The target is the persistence and stress-resistance toxin PasT from Pseudomonadota.

Target sequence: MPTIRRSALVEHSAAHMFDLVNDVQAYPRRFRWCSGATVLEQGEDRLVARLDLGLGSFSTWFMTENTLERPHSIDMQLRDGPFKQLHGRWEFHALAEDACKVTLTLEFEPSSRLLGPALAIGFQGLADRMVNDFVRVADEG

Starting minibinder sequence: MVDVLVRSERQFMAAREILKRKKVKAYRIRYLGEEGGRPVMVVSVSPEIAADIRAVFAEIEREEQ

The predicted pose of the binder on its target:
């Protein structure tokens, strides 16, 4: 089962980066790789959302139930999508009051064995793009 | 502007200390990718500041060997 892990070192607090990543409704206007975001439930420690994602010749969607521990982590469990399994986790490890390490970990098993390798390649590209774009958006303010 | 690669948390924090101490206003930090399961960041700075950062990075590398 593929495991994808990407991280970045940023000059922003863990809380700032947590709030940026958790603001999923902003994703379609901020990021070219996100064509839609639908929030079904939202609270202090929980978020249920659907994301529609695209990367060149690759497209997907998924709905996750997210457990939130601000400012430390977002744990994403698959609720619906073209996967047998999908588990994601964002971690925000403080390095200073104004710096942190942001880590995305994805573990997944596609529903289709024929399309699995293409989906895995697409997710690796998506993870890189997400990290790059979050670093860029954080620096913009 | 000159690019300096940052391959560790220690290097990142050391570069930040130089930028703060010298009150550098014009710099950028960008994500480049992954190498050996670790992030590689790029700090873009003036050539003078890049030399200062590289000198500190060289000390860090000696201490870790």

All structures and outcomes described here are computational predictions, untested by experiment.

With E34P/P39V, predicted binding deteriorates sharply versus the starting design, which remains the current lead. The binder's E34, in its second strand, lies against target R6 and hydrogen-bonds to the backbone of S7; proline keeps only the R6 contact and is generally ill suited to strands. In the third strand, valine retains P39's contact with target S7 but loses L9. Either mutation could be responsible.

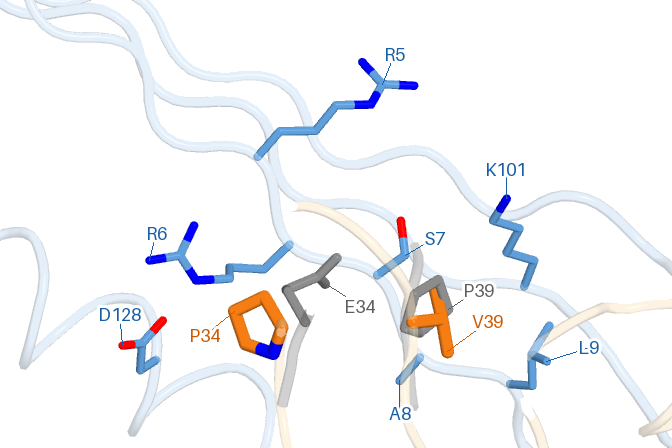
P39V and E34P near target R6, S7 and L9, with old side chains in gray, new ones in orange and target residues in blue. Here and below, any dashes link polar atoms that lie close in one sampled model; only those that persist from model to model count as bonds in the text.

For the binder carrying Q11K/M41Q, predicted association is on par with the current lead, and neither mutation is kept. Binder position 11 has no stable contact with either side chain. In the third strand, Q41 gives up methionine's contact with target A8 but stays against L9 and hydrogen-bonds to its backbone, apparently an even exchange.

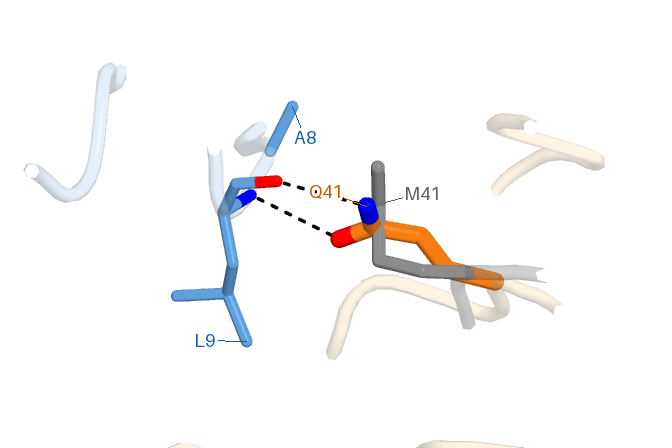
M41Q beside target A8 and L9.

Y27I/Y31F lowers the computed affinity. The binder's loop residue Y27 rests against target E11 and hydrogen-bonds to it, whereas isoleucine has no polar group and loses touch. In the second strand, F31 keeps target A8 but trades tyrosine's contacts with V131 and N132 for S7 and V135. Both mutations remove a hydroxyl, and their effects cannot be separated.

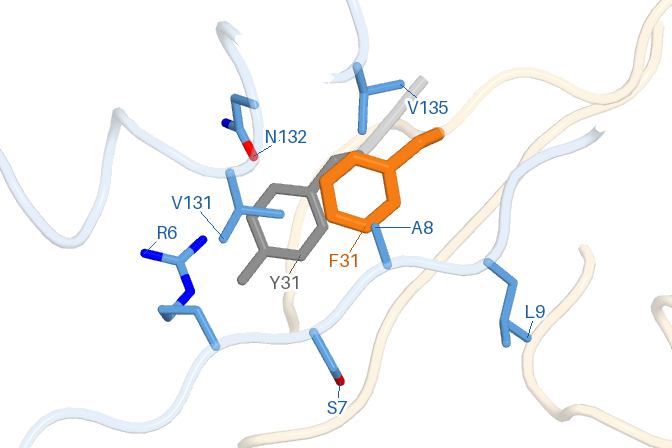
Y31F among target S7, A8, V131, N132 and V135.

After E9F/Y27F, the predicted affinity is much lower, and the binder cannot be placed reliably. In the current lead, E9 of the first helix forms a salt bridge with target K101, while Y27 hydrogen-bonds to target E11. Phenylalanine can do neither, which suggests that hydrophobic bulk is a poor substitute for at least one of these polar pairings.

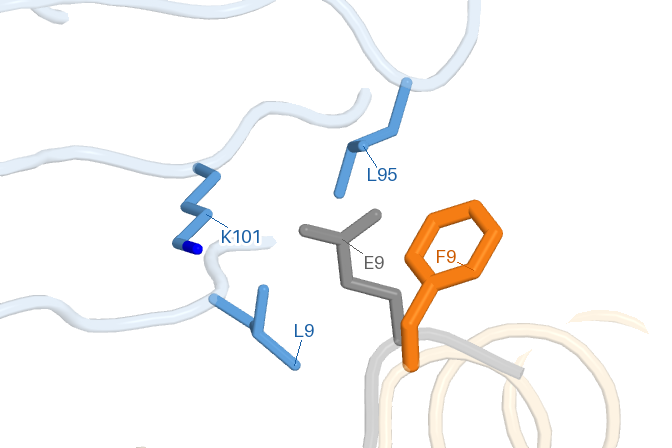
E9F with target L9, L95 and K101.

According to the prediction, the F12V/E34N variant binds far worse than the current lead, with no trustworthy pose. F12, in the binder's first helix, normally covers a hydrophobic patch formed by target L9, V10 and L95, and valine is probably too small to do so. Asparagine also shortens the side chain that reaches target R6 and S7, so the cause is uncertain.

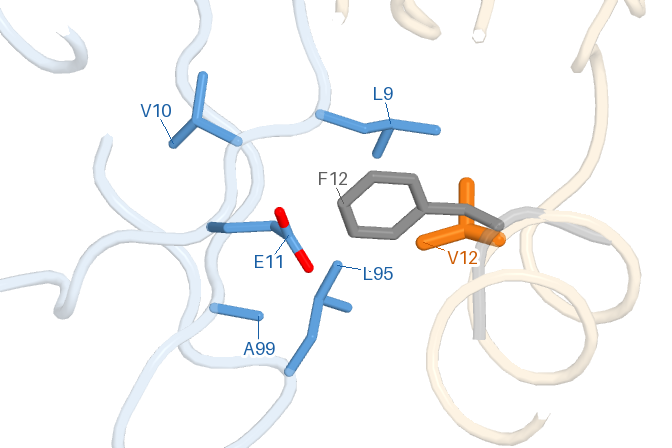
F12V near target L9, V10 and L95, with the variant superimposed on the earlier design's pose.

With Y27Q/G37I, modelled binding falls well below that of the current lead, and the pose shifts. Although glutamine can donate hydrogen bonds, Q27 does not hold target E11 as tyrosine does. I37 replaces a non-contacting loop glycine, perhaps restricting the backbone, and only grazes target R5. The binder's I29 also leaves target E11, and its Y31 leaves V131.

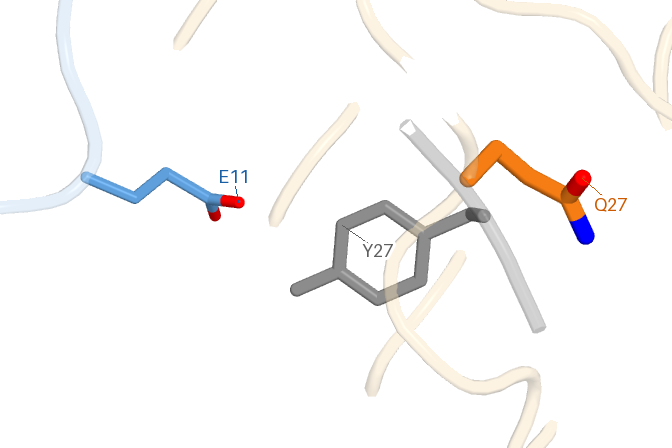
Y27Q and target E11.

For the binder carrying E34M/M41Q, association is predicted to be favored over the current lead. M34 gives up the hydrogen bond to the target's S7 backbone and instead lies along both R6 and S7, as suits a long, flexible, nonpolar side chain. Q41 again hydrogen-bonds to the backbone of target L9, which the binder's E9 now also touches. Because M41Q appears neutral alongside Q11K, methionine is the likelier source of the gain. This variant becomes the current lead.

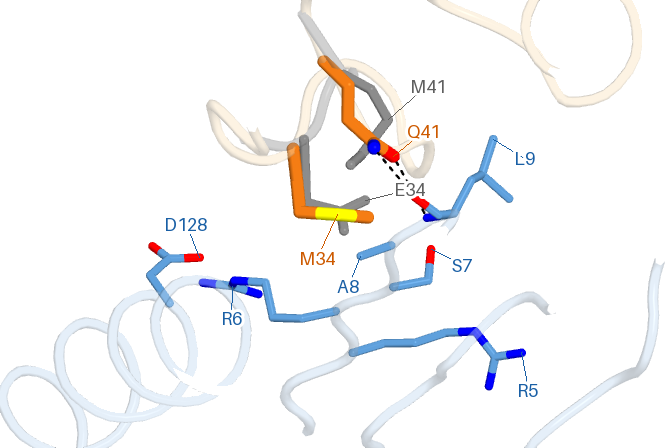
E34M and M41Q along target R6, S7, A8 and L9.

E9W/R16E greatly reduces the expected affinity and leaves the pose undetermined. In the current lead, R16 of the first helix touches target A99 and forms salt bridges with E11 and D98. Glutamate would bring a repelling charge to this acidic site, while tryptophan at binder position 9 cannot maintain the salt bridge with target K101.

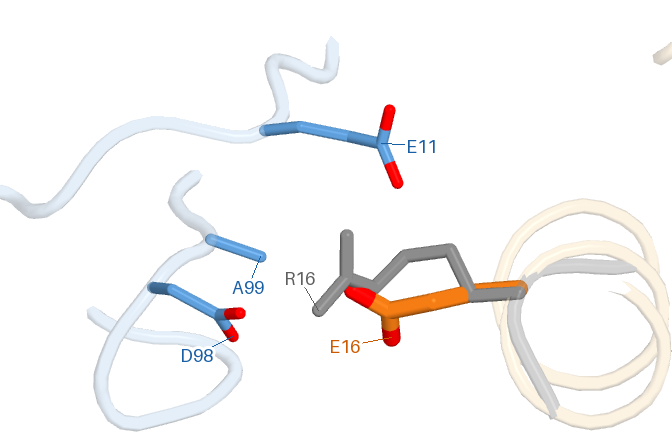
R16E near target E11, D98 and A99, with the variant overlaid on the earlier design's pose.

After K20R/V40L, the computed affinity is about the same, so the current lead stands. Despite keeping the positive charge, R20 in the first helix loses lysine's salt bridge with target D98, and strand position 40 has no lasting contact before or after. The salt bridge may be dispensable, or a new hydrogen bond from the binder's Y31 to the target's S7 backbone may compensate.

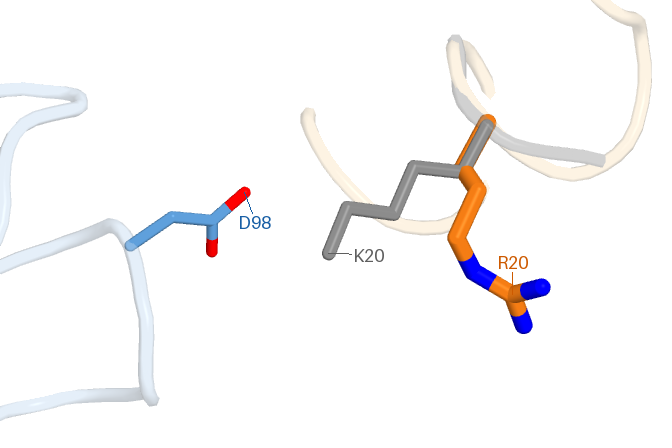
K20R and target D98.

The Y31E/Q41L variant is predicted to bind much more weakly than the current lead. E31 touches target A8 and V135 but loses V131 and N132, placing a charge on a largely nonpolar surface that an aromatic ring probably covers better. L41 still meets target L9, but its side chain cannot hydrogen-bond to the backbone there.

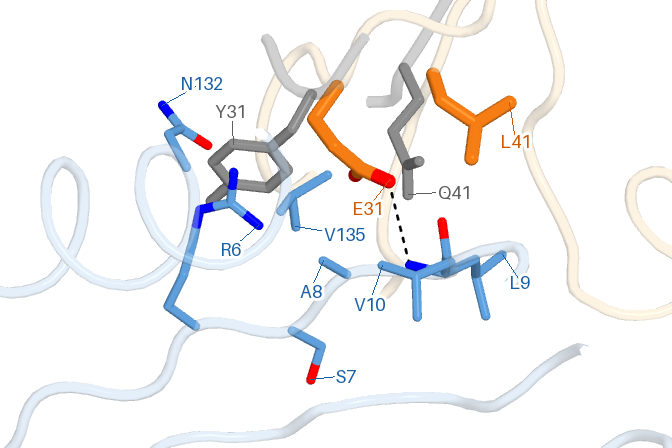
Y31E and Q41L with target A8, L9, N132 and V135.

With E9L/Y27W, predicted binding declines steeply from the current lead. Leucine at binder position 9 contacts target L9 and L95 but forfeits the K101 salt bridge. W27 stays against target E11 without tyrosine's hydrogen bond, and the binder's I29 loses that residue. Nonpolar contact again seems not to repay the lost polar interactions.

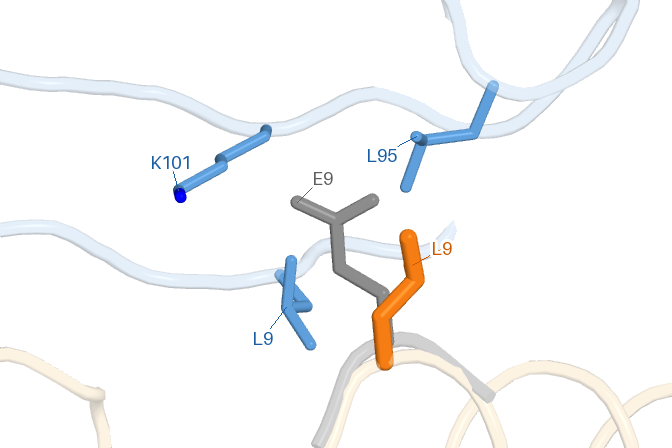
E9L among target L9, L95 and K101.

For the binder carrying Y31W/D52E, the prediction favors association over the current lead. W31 preserves tyrosine's contacts with target A8, V131 and N132, extends to R6 and D128, and hydrogen-bonds to the S7 backbone. The larger ring thus spans the target's strand and neighboring helix. It is the more plausible cause, since position 52, in the binder's second helix, makes no steady contact as either residue. Both mutations are carried forward.

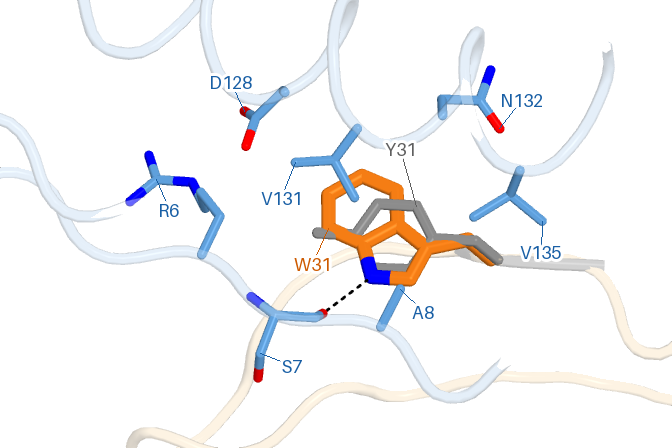
Y31W between target R6, S7 and A8 and target D128, V131 and N132.

F12Q/P39S strongly lowers the predicted affinity, and no reliable pose emerges. In the current lead, the binder's F12 contacts target L9, V10, E11 and L95, and its P39 sits against S7, A8 and L9. Both replacements are more polar and would presumably leave the surface around target L9 poorly covered.

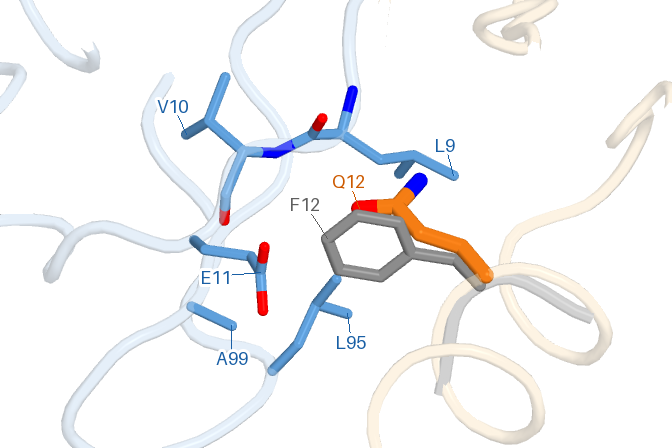
F12Q near target L9, V10, E11 and L95, with the variant placed on the earlier design's pose.

After M34Q/E52D, the modelled affinity is lower than that of the current lead. Q34 keeps methionine's contacts with target R6 and S7 and even restores the hydrogen bond to the S7 backbone, while binder position 52 stays out of contact. The contacts therefore do not explain the loss. A preference for methionine would agree with the E34M result, although an indirect effect of position 52 is possible.

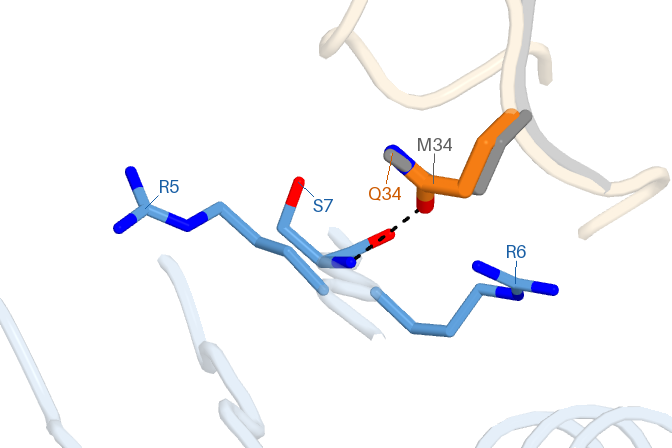
M34Q beside target R5, R6 and S7.

According to the prediction, the I29R/W31Y variant binds worse than the current lead. R29, in a binder loop, adds a salt bridge where isoleucine merely touches target E11, but the binder's R16 loses its own, suggesting competition for one carboxylate. Y31 hydrogen-bonds to target S7 and N132 yet lacks tryptophan's reach to R6 and D128.

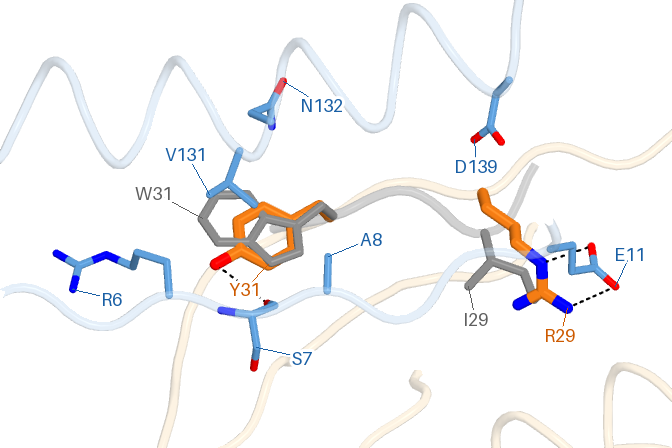
W31Y and I29R with target R6, S7, E11, V131, N132 and D139.

With Y27N/M34W, computed binding is far weaker than for the current lead. N27 replaces tyrosine's ring contact and side-chain bond to target E11 with a hydrogen bond involving backbone. W34 keeps target R6 but leaves S7 for D128, V131 and N132, where it may crowd the binder's W31, which loses D128 and its bond to S7. The salt bridge from binder E9 to target K101 also disappears.

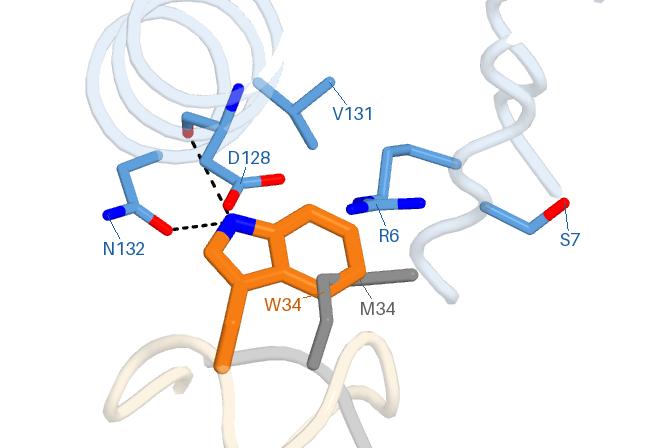
M34W among target R6, S7, D128, V131 and N132, with the old binder superimposed on the new pose.

For the binder carrying F12Y/P39Y, predicted association is strongly disfavored relative to the current lead. Y12 stays on target L9 and L95 and hydrogen-bonds to E11 and the V10 backbone. Y39 loses target L9 but reaches V131 and hydrogen-bonds to the backbones of S7 and D128. These gains seem to come at the expense of existing interactions, since the binder's Y27 releases target E11 and its W31 loses the bond to S7.

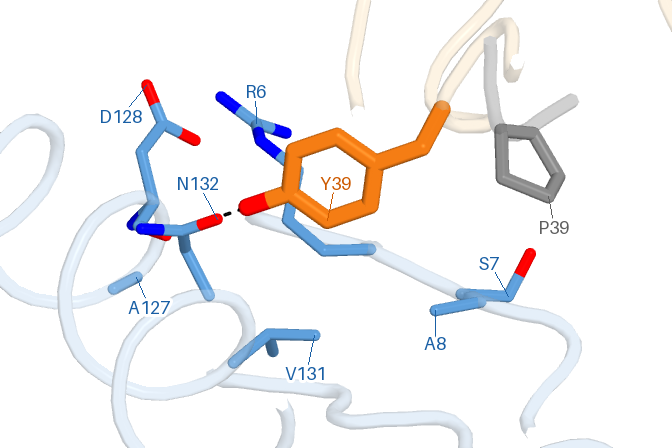
P39Y with target S7, A8, D128 and V131.

E9R/M13V reduces the expected affinity relative to the current lead. Arginine at binder position 9 touches target L95 but puts a positive charge near K101, turning attraction into probable repulsion. Further along the first helix, the shorter V13 only brushes target L95, against which methionine rests, and the binder's F12 loses target E11.

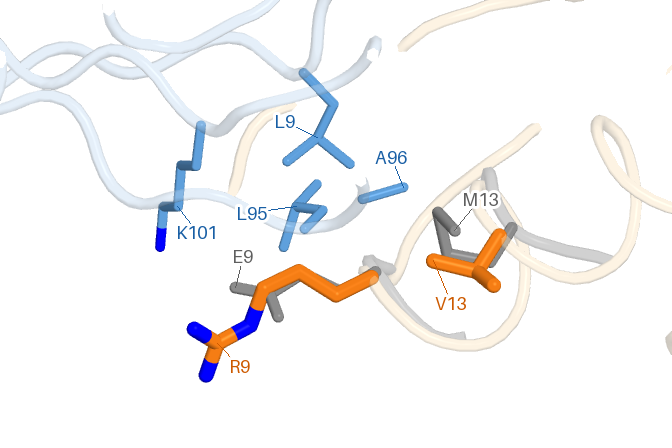
E9R and M13V near target L9, L95 and K101.

The best design overall combines Y31W/E34M/M41Q/D52E. It has a confidently modelled interface and is predicted to bind far better than the starting design.

Final sequence: MVDVLVRSERQFMAAREILKRKKVKAYRIRWLGMEGGRPVQVVSVSPEIAAEIRAVFAEIEREEQ

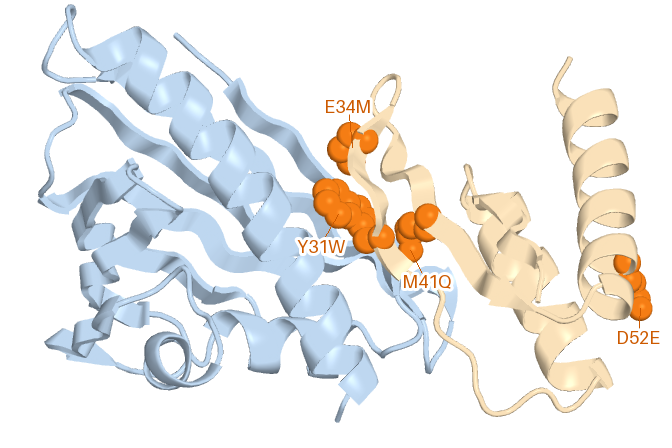
The final complex, with the target in pale blue, the binder in pale orange and side chains that differ from the start as orange spheres.

The predictions favor a binder that covers the target's strand from R6 to V10 with mostly nonpolar side chains and matches the charges nearby. Because mutations come in pairs, individual preferences remain inferences. Binder position 31 appears to suit a large aromatic residue, best tryptophan, spanning the target's strand and helix, with a flexible methionine at 34 against target R6 and S7. The binder's F12 and M13 cover the patch around target L95, its compact P39 fits against target S7 to L9, and glutamine at 41 offers a hydrogen bond to the target's L9 backbone.

Among polar positions, the predictions favor glutamate at 9 opposite target K101, arginine at 16 between target E11 and D98, and tyrosine at 27 bonded to target E11. The binder's K20 pairs with target D98 but seems less essential, and its R28 pairs with target D139 in the final model, though that position is untested. The changes to avoid are those that remove or reverse the charges at 9 and 16, replace Y27, make F12 smaller or more polar, put an acid at 31, or add bulky rings at 34 or 39. Extra contacts offer no predicted benefit in the variants where they displace existing ones.